Interviewer: The target is the Reticulon 4 receptor, with this sequence: TLPGWRVPAVGRTCPLARGASCPGACVCYSEPKITISCQQQGLTAIPTEIPIQSQRIFLHNNRITLVRATSFTSCRNMTILWIHSNNISLIEPGAFYGLTKLEELDLSDNTNLKSINPVTFRGLVHLHTLHLDRCGLLELSTGLFRGLFSLQYLYLQDNNLQILLVHRRAFHDLGKVMTLYLFNNNLTVLTGDTMAPLVSLQYLRLNGKKKKKKCKKCSEKNV

The starting binder is a nanobody: QVQLQESGGGLVMTGGSLRLSCAVSGRTFGINAMAWFRQAPGKEREFVSGMRLSNGRTYSADSVKDRFTISRDKTKNTVYLQMNSLKPEDTAVYYCAAGPSLRHLYEGHLDAVDYWGQGTQVTVSS

In silico complex, binder last:
């Protein structure tokens, strides 16, 4: 719903571009960006009729269990996908293929996800921000973040990552990452080899095993 | 078009106080968060404090949470930042920002902001 902010009494919504339709469970608008707002609708599946001009798709706080390879095939203009706080346990390979304009992807708080196919994020060459916190992740394979050359913010906190399952080349292509959150995992330290590709890193939070620590001043440079 | 207009900046001595205002005009469909960011010379723009408009919940950066308070006046479509106990390191241009989600403003950094104000200078002298 709209916020408690005072809203003009004009009875007109900002419709989608001409020729587009809005999924029945969603609210769609075009300013400042073409947005398909489907949050908090009790959805068990991603709608099938998402307009091809969509720039932002909000699917958070639903009960979605599966992201199919076909879920976003027509969404080539999408720059923001929020699908956090769902029940996703599987993202089929290719689900984000061809989303070359995607800048922010929020998959956080899908606690039963547990693993992600290494090719899932392949080709997201403009992705700046990736939220994977609270996903039950056990490992970071070599290929998971391959090709994410534009990534600046990577949130992996509150998972079940273990030192032996964070591959030494997991961060190979992440030369622009400035913020890396890894706290509340089963990690205490990462090797110099693992950290070497992170040449732009300014903020690193890496805390002890499964402790929920409030990190004073962790937003400051800490490399 | 949504327009954000900041006011209230200026020069103040260490330990002093200022109150920034951000007046919001235009159609606010899709906006559910308002926040303040700041940018010191040579540094990146950083989140300071924000509010989720639907329920009034606020979040502030740890560096300012004991000293800065965000609030609003629903009837005037205005948000405020009360800044107390100011320090020289608070010197910056302060920007009002609006977007669809508070959390993504402070976790998504600049890419979750739909609208920016022009900024107002705050200078804290010793």

Where do they meet?

Designer: The binder's CDR3 loop lies across the target strands carrying Arg56, Trp82, Asp106 and Tyr155. Its CDR1 reaches target Val27 and Tyr29, while CDR2 and framework residues gather around target Trp5, on a loop. Numbering is sequential along each chain and follows no antibody scheme. All structures and binding effects here are computed, and would need confirming by experiment.

Interviewer: Each variant is made from the best design so far, the incumbent, and compared with it. Weaker or stronger: the binder with His104Val?

Designer: Far weaker, by prediction. In CDR3, His104 rests against target Trp82 and hydrogen-bonds to target Asp106. With valine, no reliable binding pose emerges, probably because it offers neither a flat ring nor a polar group.

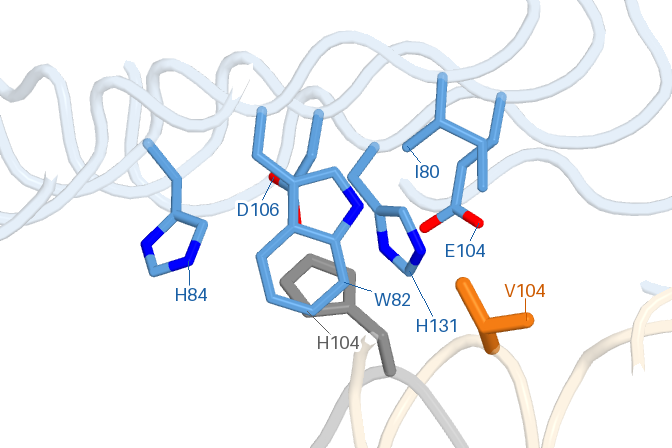
His104Val near target Trp82 and Asp106, with the old side chain gray, the new one orange and target residues blue. In every panel, a dashed line is a polar contact in that particular model; only those that persist from model to model count as bonds in the text.

Interviewer: Is binding better after Asp111Ser, or not?

Designer: Better, the prediction says. This CDR3 aspartate sits near target Glu104, and the neutral serine only grazes that area, so relief of charge repulsion is the likely reason. The pose also shifts, and binder Glu107 gains a hydrogen bond to target His131. This variant becomes the incumbent.

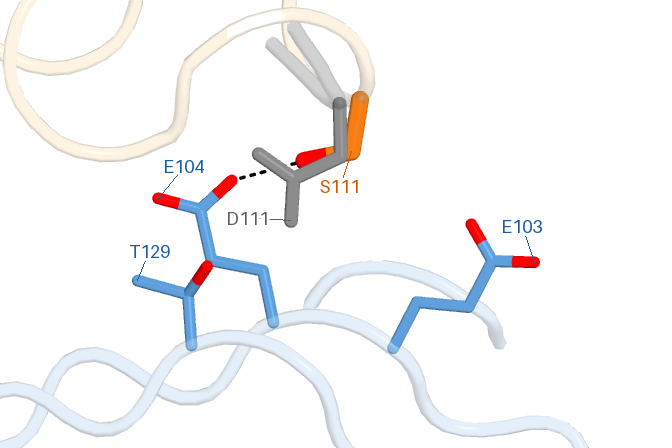
Asp111Ser beside target Glu103 and Glu104.

Interviewer: Can I order Leu53Ile without worrying about losing binding?

Designer: Binding is expected to hold steady. Both side chains lie against target Trp5 from CDR2, which suggests their branching matters little. With no clear gain, the incumbent keeps leucine.

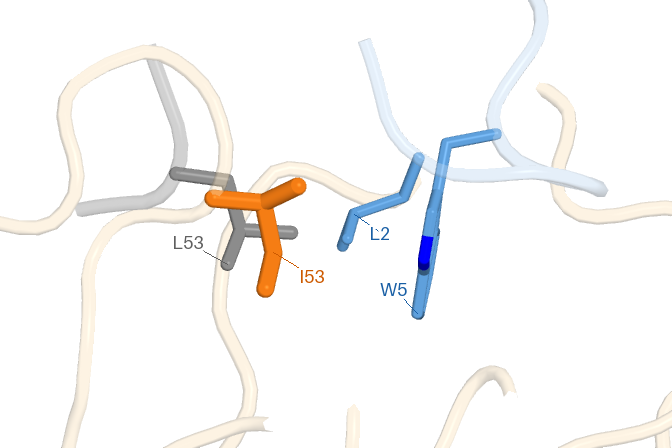
Leu53Ile with target Leu2 and Trp5.

Interviewer: Label Asp114Tyr as a gain, a loss or neutral for binding.

Designer: A large predicted loss. Asp114, in CDR3, forms a salt bridge with target Arg56 and touches target Pro32. The variant has no dependable pose. Tyrosine removes the charge and adds bulk, and either could hurt.

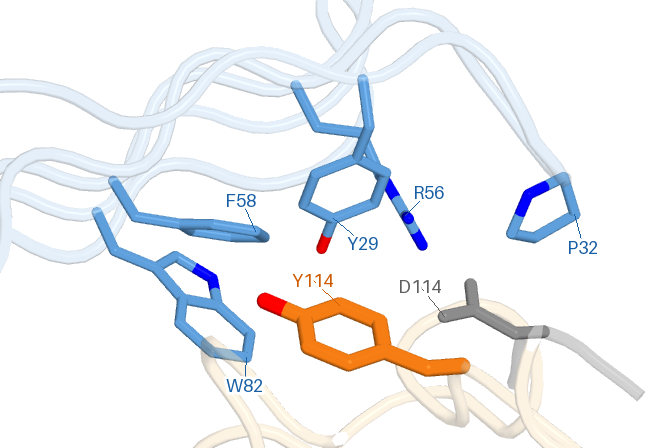
Asp114Tyr among target Pro32, Arg56 and Phe58.

Interviewer: Does the Ser101Gly variant bind more tightly or more loosely than the incumbent?

Designer: More tightly, as modelled, so the mutation is carried forward. Glycine gives up most of this CDR3 position's contact with target Trp82. Meanwhile, binder Arg103 switches its salt bridge from target Asp106 to Asp133, hydrogen-bonds to target Ser108 and settles against target His131. Glycine's small size or flexibility may permit that rearrangement.

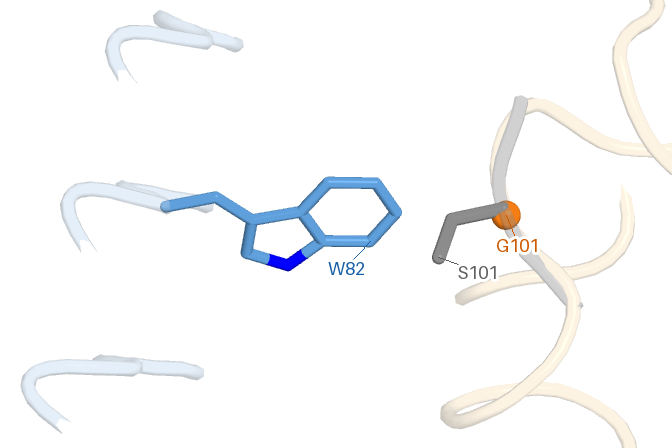
Ser101Gly next to target Trp82.

Interviewer: Is the Ile31Thr version a better binder than the incumbent?

Designer: No, it's predicted to be poorer. Ile31, in CDR1, only brushes target Trp5, and threonine makes no lasting contact. The pose shifts and binder Met34 loses its contact with that tryptophan, so isoleucine may help by supporting its neighbours.

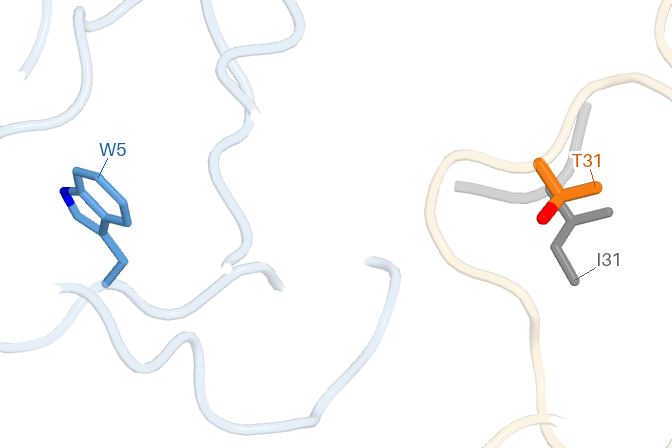
Ile31Thr near target Trp5.

Interviewer: Weaker or stronger with Tyr115His?

Designer: Weaker, in the prediction. At this CDR3 position, both tyrosine and histidine lean on target Pro32, so the contacts don't explain the drop.

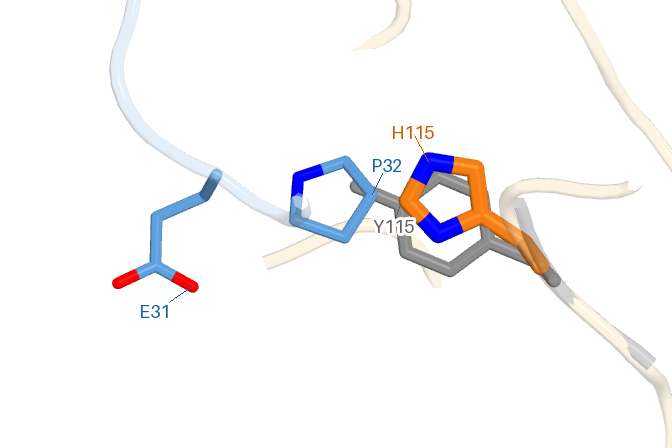
Tyr115His beside target Glu31 and Pro32.

Interviewer: Does Ile31Asn improve binding, or not?

Designer: It doesn't. Computed binding is far worse. The light touch on target Trp5 disappears and the pose moves. Binder Asn77 loses its packing against that tryptophan, as does binder His109 against target Thr129 and Tyr155. Both polar replacements do harm, suggesting that CDR1 needs a hydrophobic residue here to hold its shape.

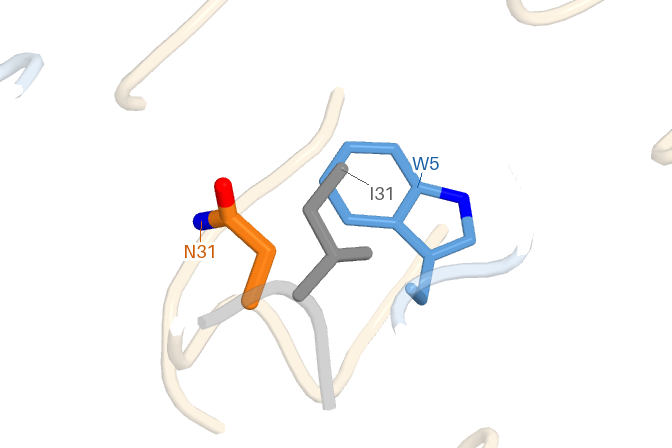
Ile31Asn with target Trp5.

Interviewer: Can I order Gly101Asn and count on keeping binding?

Designer: No, binding is expected to drop sharply. Asparagine touches more of the target than glycine does, meeting Trp82 and hydrogen-bonding to His60. But binder Arg103 regains its salt bridge to target Asp106, and both it and binder Glu107 stop packing against target His131. The local contacts seem to come at the expense of the rest of the loop.

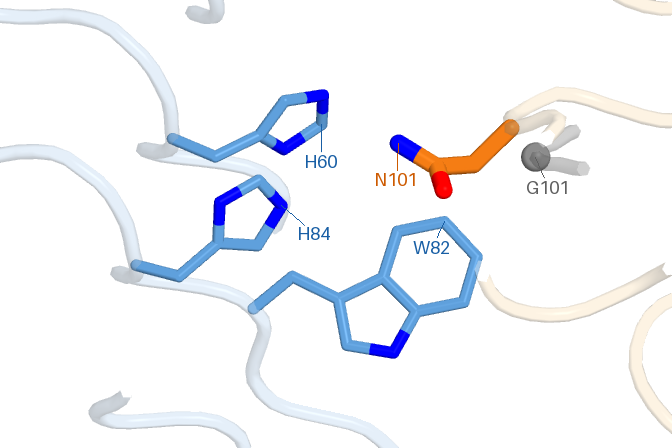
Gly101Asn among target His60, Trp82 and His84.

Interviewer: Gain, loss or neutral: Leu53Asn?

Designer: Neutral, by prediction, so leucine stays. Asparagine lies against target Trp5 as leucine does, so this position apparently tolerates a polar side chain too.

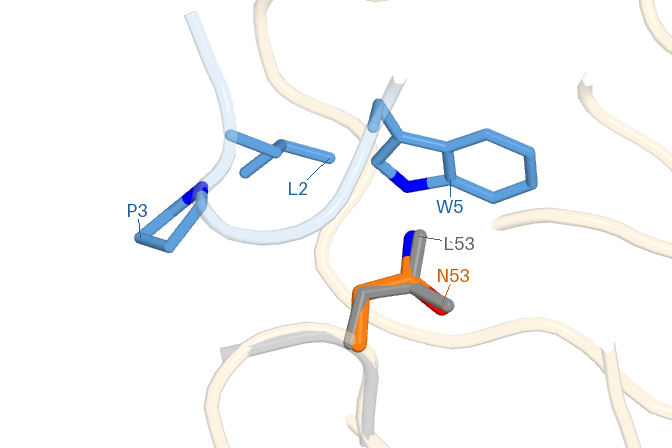
Leu53Asn near target Pro3 and Trp5.

Interviewer: Does Gly101Trp make the binder hold more tightly or more loosely?

Designer: Far more loosely, as modelled. Where glycine hardly reaches the target, tryptophan presses on its His60 and Trp82, but the pose shifts and binder His109 loses its packing with target Tyr155. Glycine outdoing serine, asparagine and tryptophan suggests that the loop fits best with no side chain here.

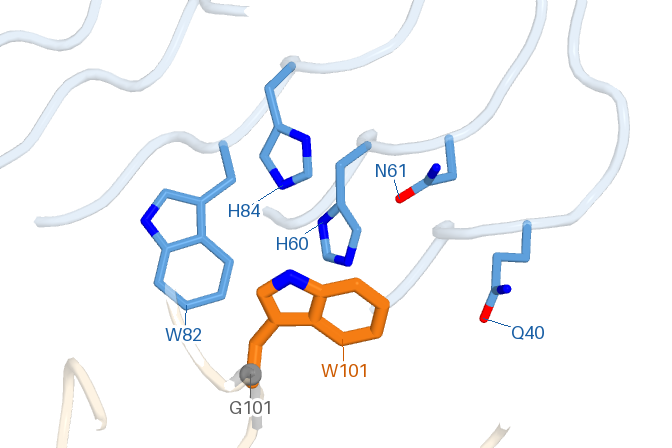
Gly101Trp with target His60, Trp82 and His84.

Interviewer: Is the Arg103Tyr variant a better binder than the incumbent?

Designer: No, it's predicted to be much poorer. Tyrosine keeps this CDR3 position against target His131 and adds a hydrogen bond to it, but forfeits the salt bridge to target Asp133 and the hydrogen bond to target Ser108. Arginine's reach and charge appear worth having, even with the positive target Arg134 nearby.

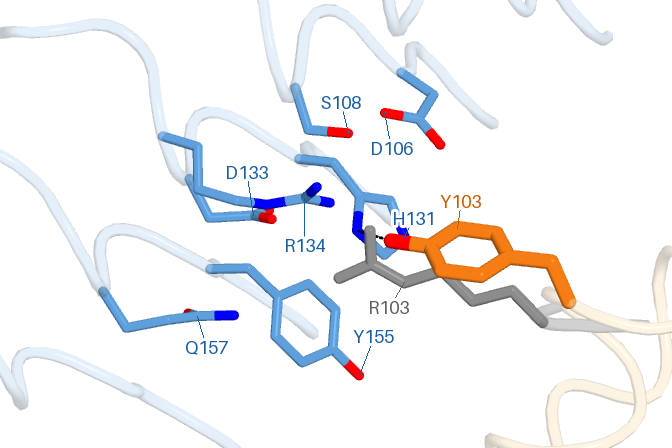
Arg103Tyr among target Ser108, His131, Asp133 and Arg134.

Interviewer: Weaker or stronger: the binder with His109Tyr?

Designer: Weaker, as computed. His109, in CDR3, nestles against target Thr129, Tyr153 and Tyr155, hydrogen-bonding to the last. Tyrosine finds no consistent contact and the pose changes, perhaps because the larger ring cannot fit the same niche.

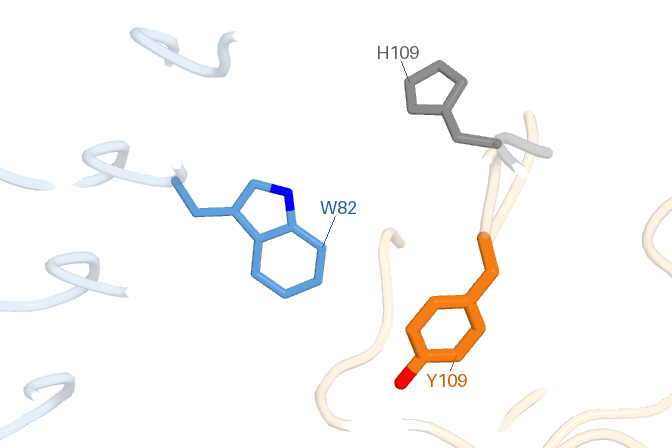
His109Tyr with target Trp82, the old binder overlaid on the new pose.

Interviewer: Is binding better after Tyr115Asn, or not?

Designer: Better, by prediction, and this is the new incumbent. Asparagine lets go of target Pro32 and the pose shifts. Binder Gln1 now meets target Glu31, while binder Arg27 lies against target Tyr29 and hydrogen-bonds to the backbone of target Glu31. These gains may outweigh a lost hydrogen bond to target Trp82 and some lost packing on target Tyr155. Since histidine keeps the proline contact and fares worse, the benefit plausibly comes from repositioning.

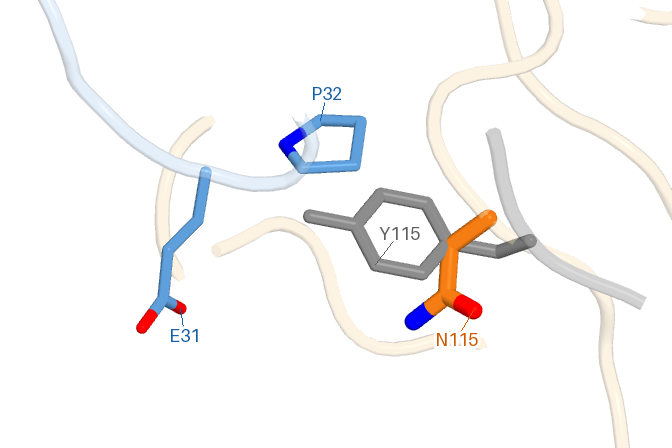
Tyr115Asn near target Glu31 and Pro32.

Interviewer: Can I order Asp114Gly without risking binding?

Designer: No, a steep drop is predicted. Glycine cannot supply aspartate's salt bridge to target Arg56 or its side-chain contact with target Pro32, and no convincing pose appears. With both a bulky and a tiny replacement failing, the missing charge is the likeliest common cause.

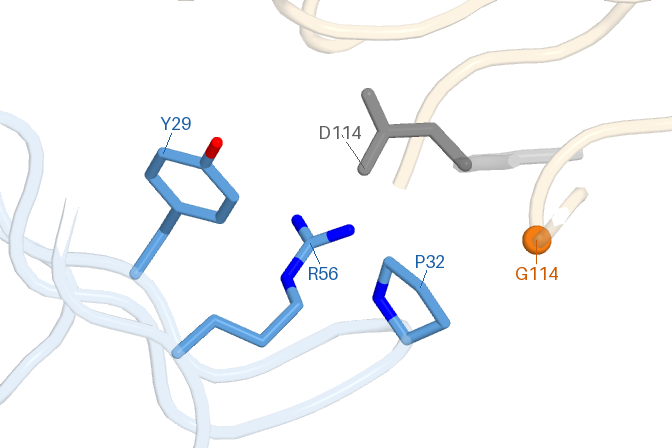
Asp114Gly with target Pro32 and Arg56, the variant overlaid on the earlier design's pose.

Interviewer: How would you label Phe29His: gain, loss or neutral?

Designer: Neutral, as modelled. Phe29, in CDR1, contacts target Val10, Val27 and Tyr29. Histidine retains target Val27 and adds a hydrogen bond to target Ser37, while the shifted pose sheds packing around target Trp5. The new bond may compensate, though the contacts don't fully explain the tie. Phenylalanine stays.

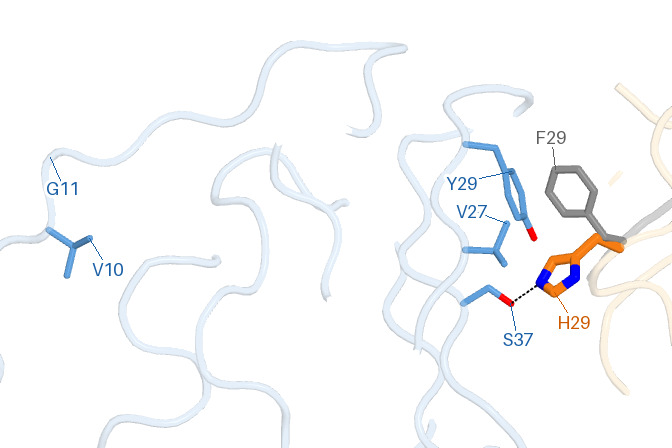
Phe29His among target Val10, Val27, Tyr29 and Ser37.

Interviewer: Does the Ser111Thr variant bind more tightly or more loosely?

Designer: Neither; it's predicted to bind about as well, so serine stays. In the incumbent, Ser111 now hydrogen-bonds to target Glu104, and threonine does the same. Either neutral hydroxyl seems to suit that acidic neighbour.

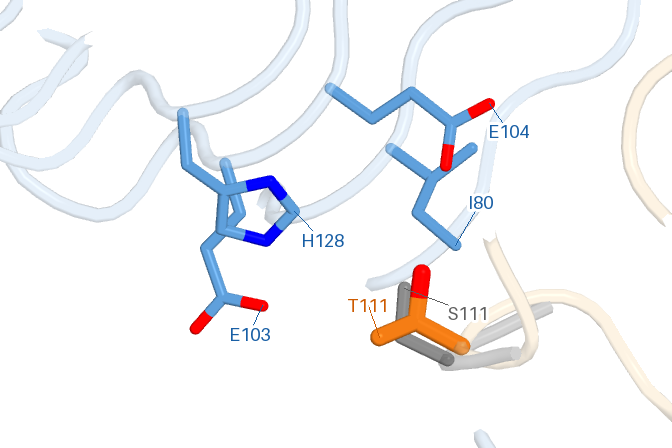
Ser111Thr beside target Glu103 and Glu104.

Interviewer: Which design comes out best overall?

Designer: The one carrying Asp111Ser, Ser101Gly and Tyr115Asn: QVQLQESGGGLVMTGGSLRLSCAVSGRTFGINAMAWFRQAPGKEREFVSGMRLSNGRTYSADSVKDRFTISRDKTKNTVYLQMNSLKPEDTAVYYCAAGPGLRHLYEGHLSAVDNWGQGTQVTVSS

It is predicted to bind far better than the starting nanobody, and its interface is modelled with confidence.

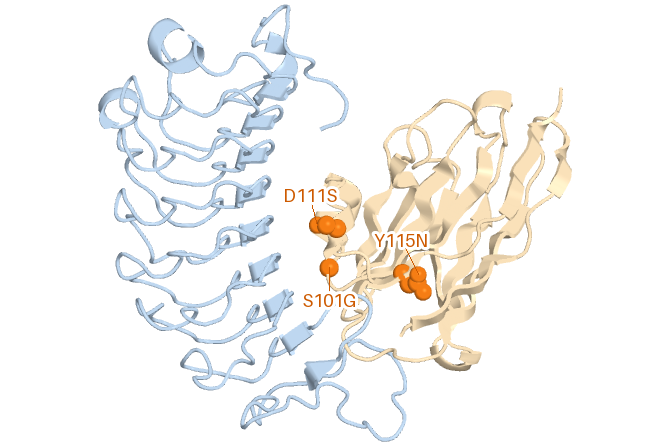
The whole final complex, with the target pale blue, the binder pale orange and side chains that differ from the start as orange spheres.

Interviewer: What does this target want from a binder?

Designer: The predictions favor a CDR3 that matches the target's charges and fits against its aromatic rings. That means an acid at binder position 114 for target Arg56, and arginine at binder 103 for target Asp133. Histidine combines packing with hydrogen bonding at binder 104, facing target Trp82 and Asp106, and at binder 109, facing target Tyr153 and Tyr155.

Around those anchors, they favor a binder with glycine at 101, a small hydroxyl side chain at 111, asparagine over either ring tried at 115, and hydrophobic isoleucine at 31. Binder positions 29 and 53 are more forgiving, at least of the replacements tried.

They argue against placing an acid beside target Glu104, crowding binder position 101, making binder position 31 polar or giving up either salt bridge. A mutation is best judged across the whole interface, since a residue can gain contacts while predicted binding falls, or lose them while it improves.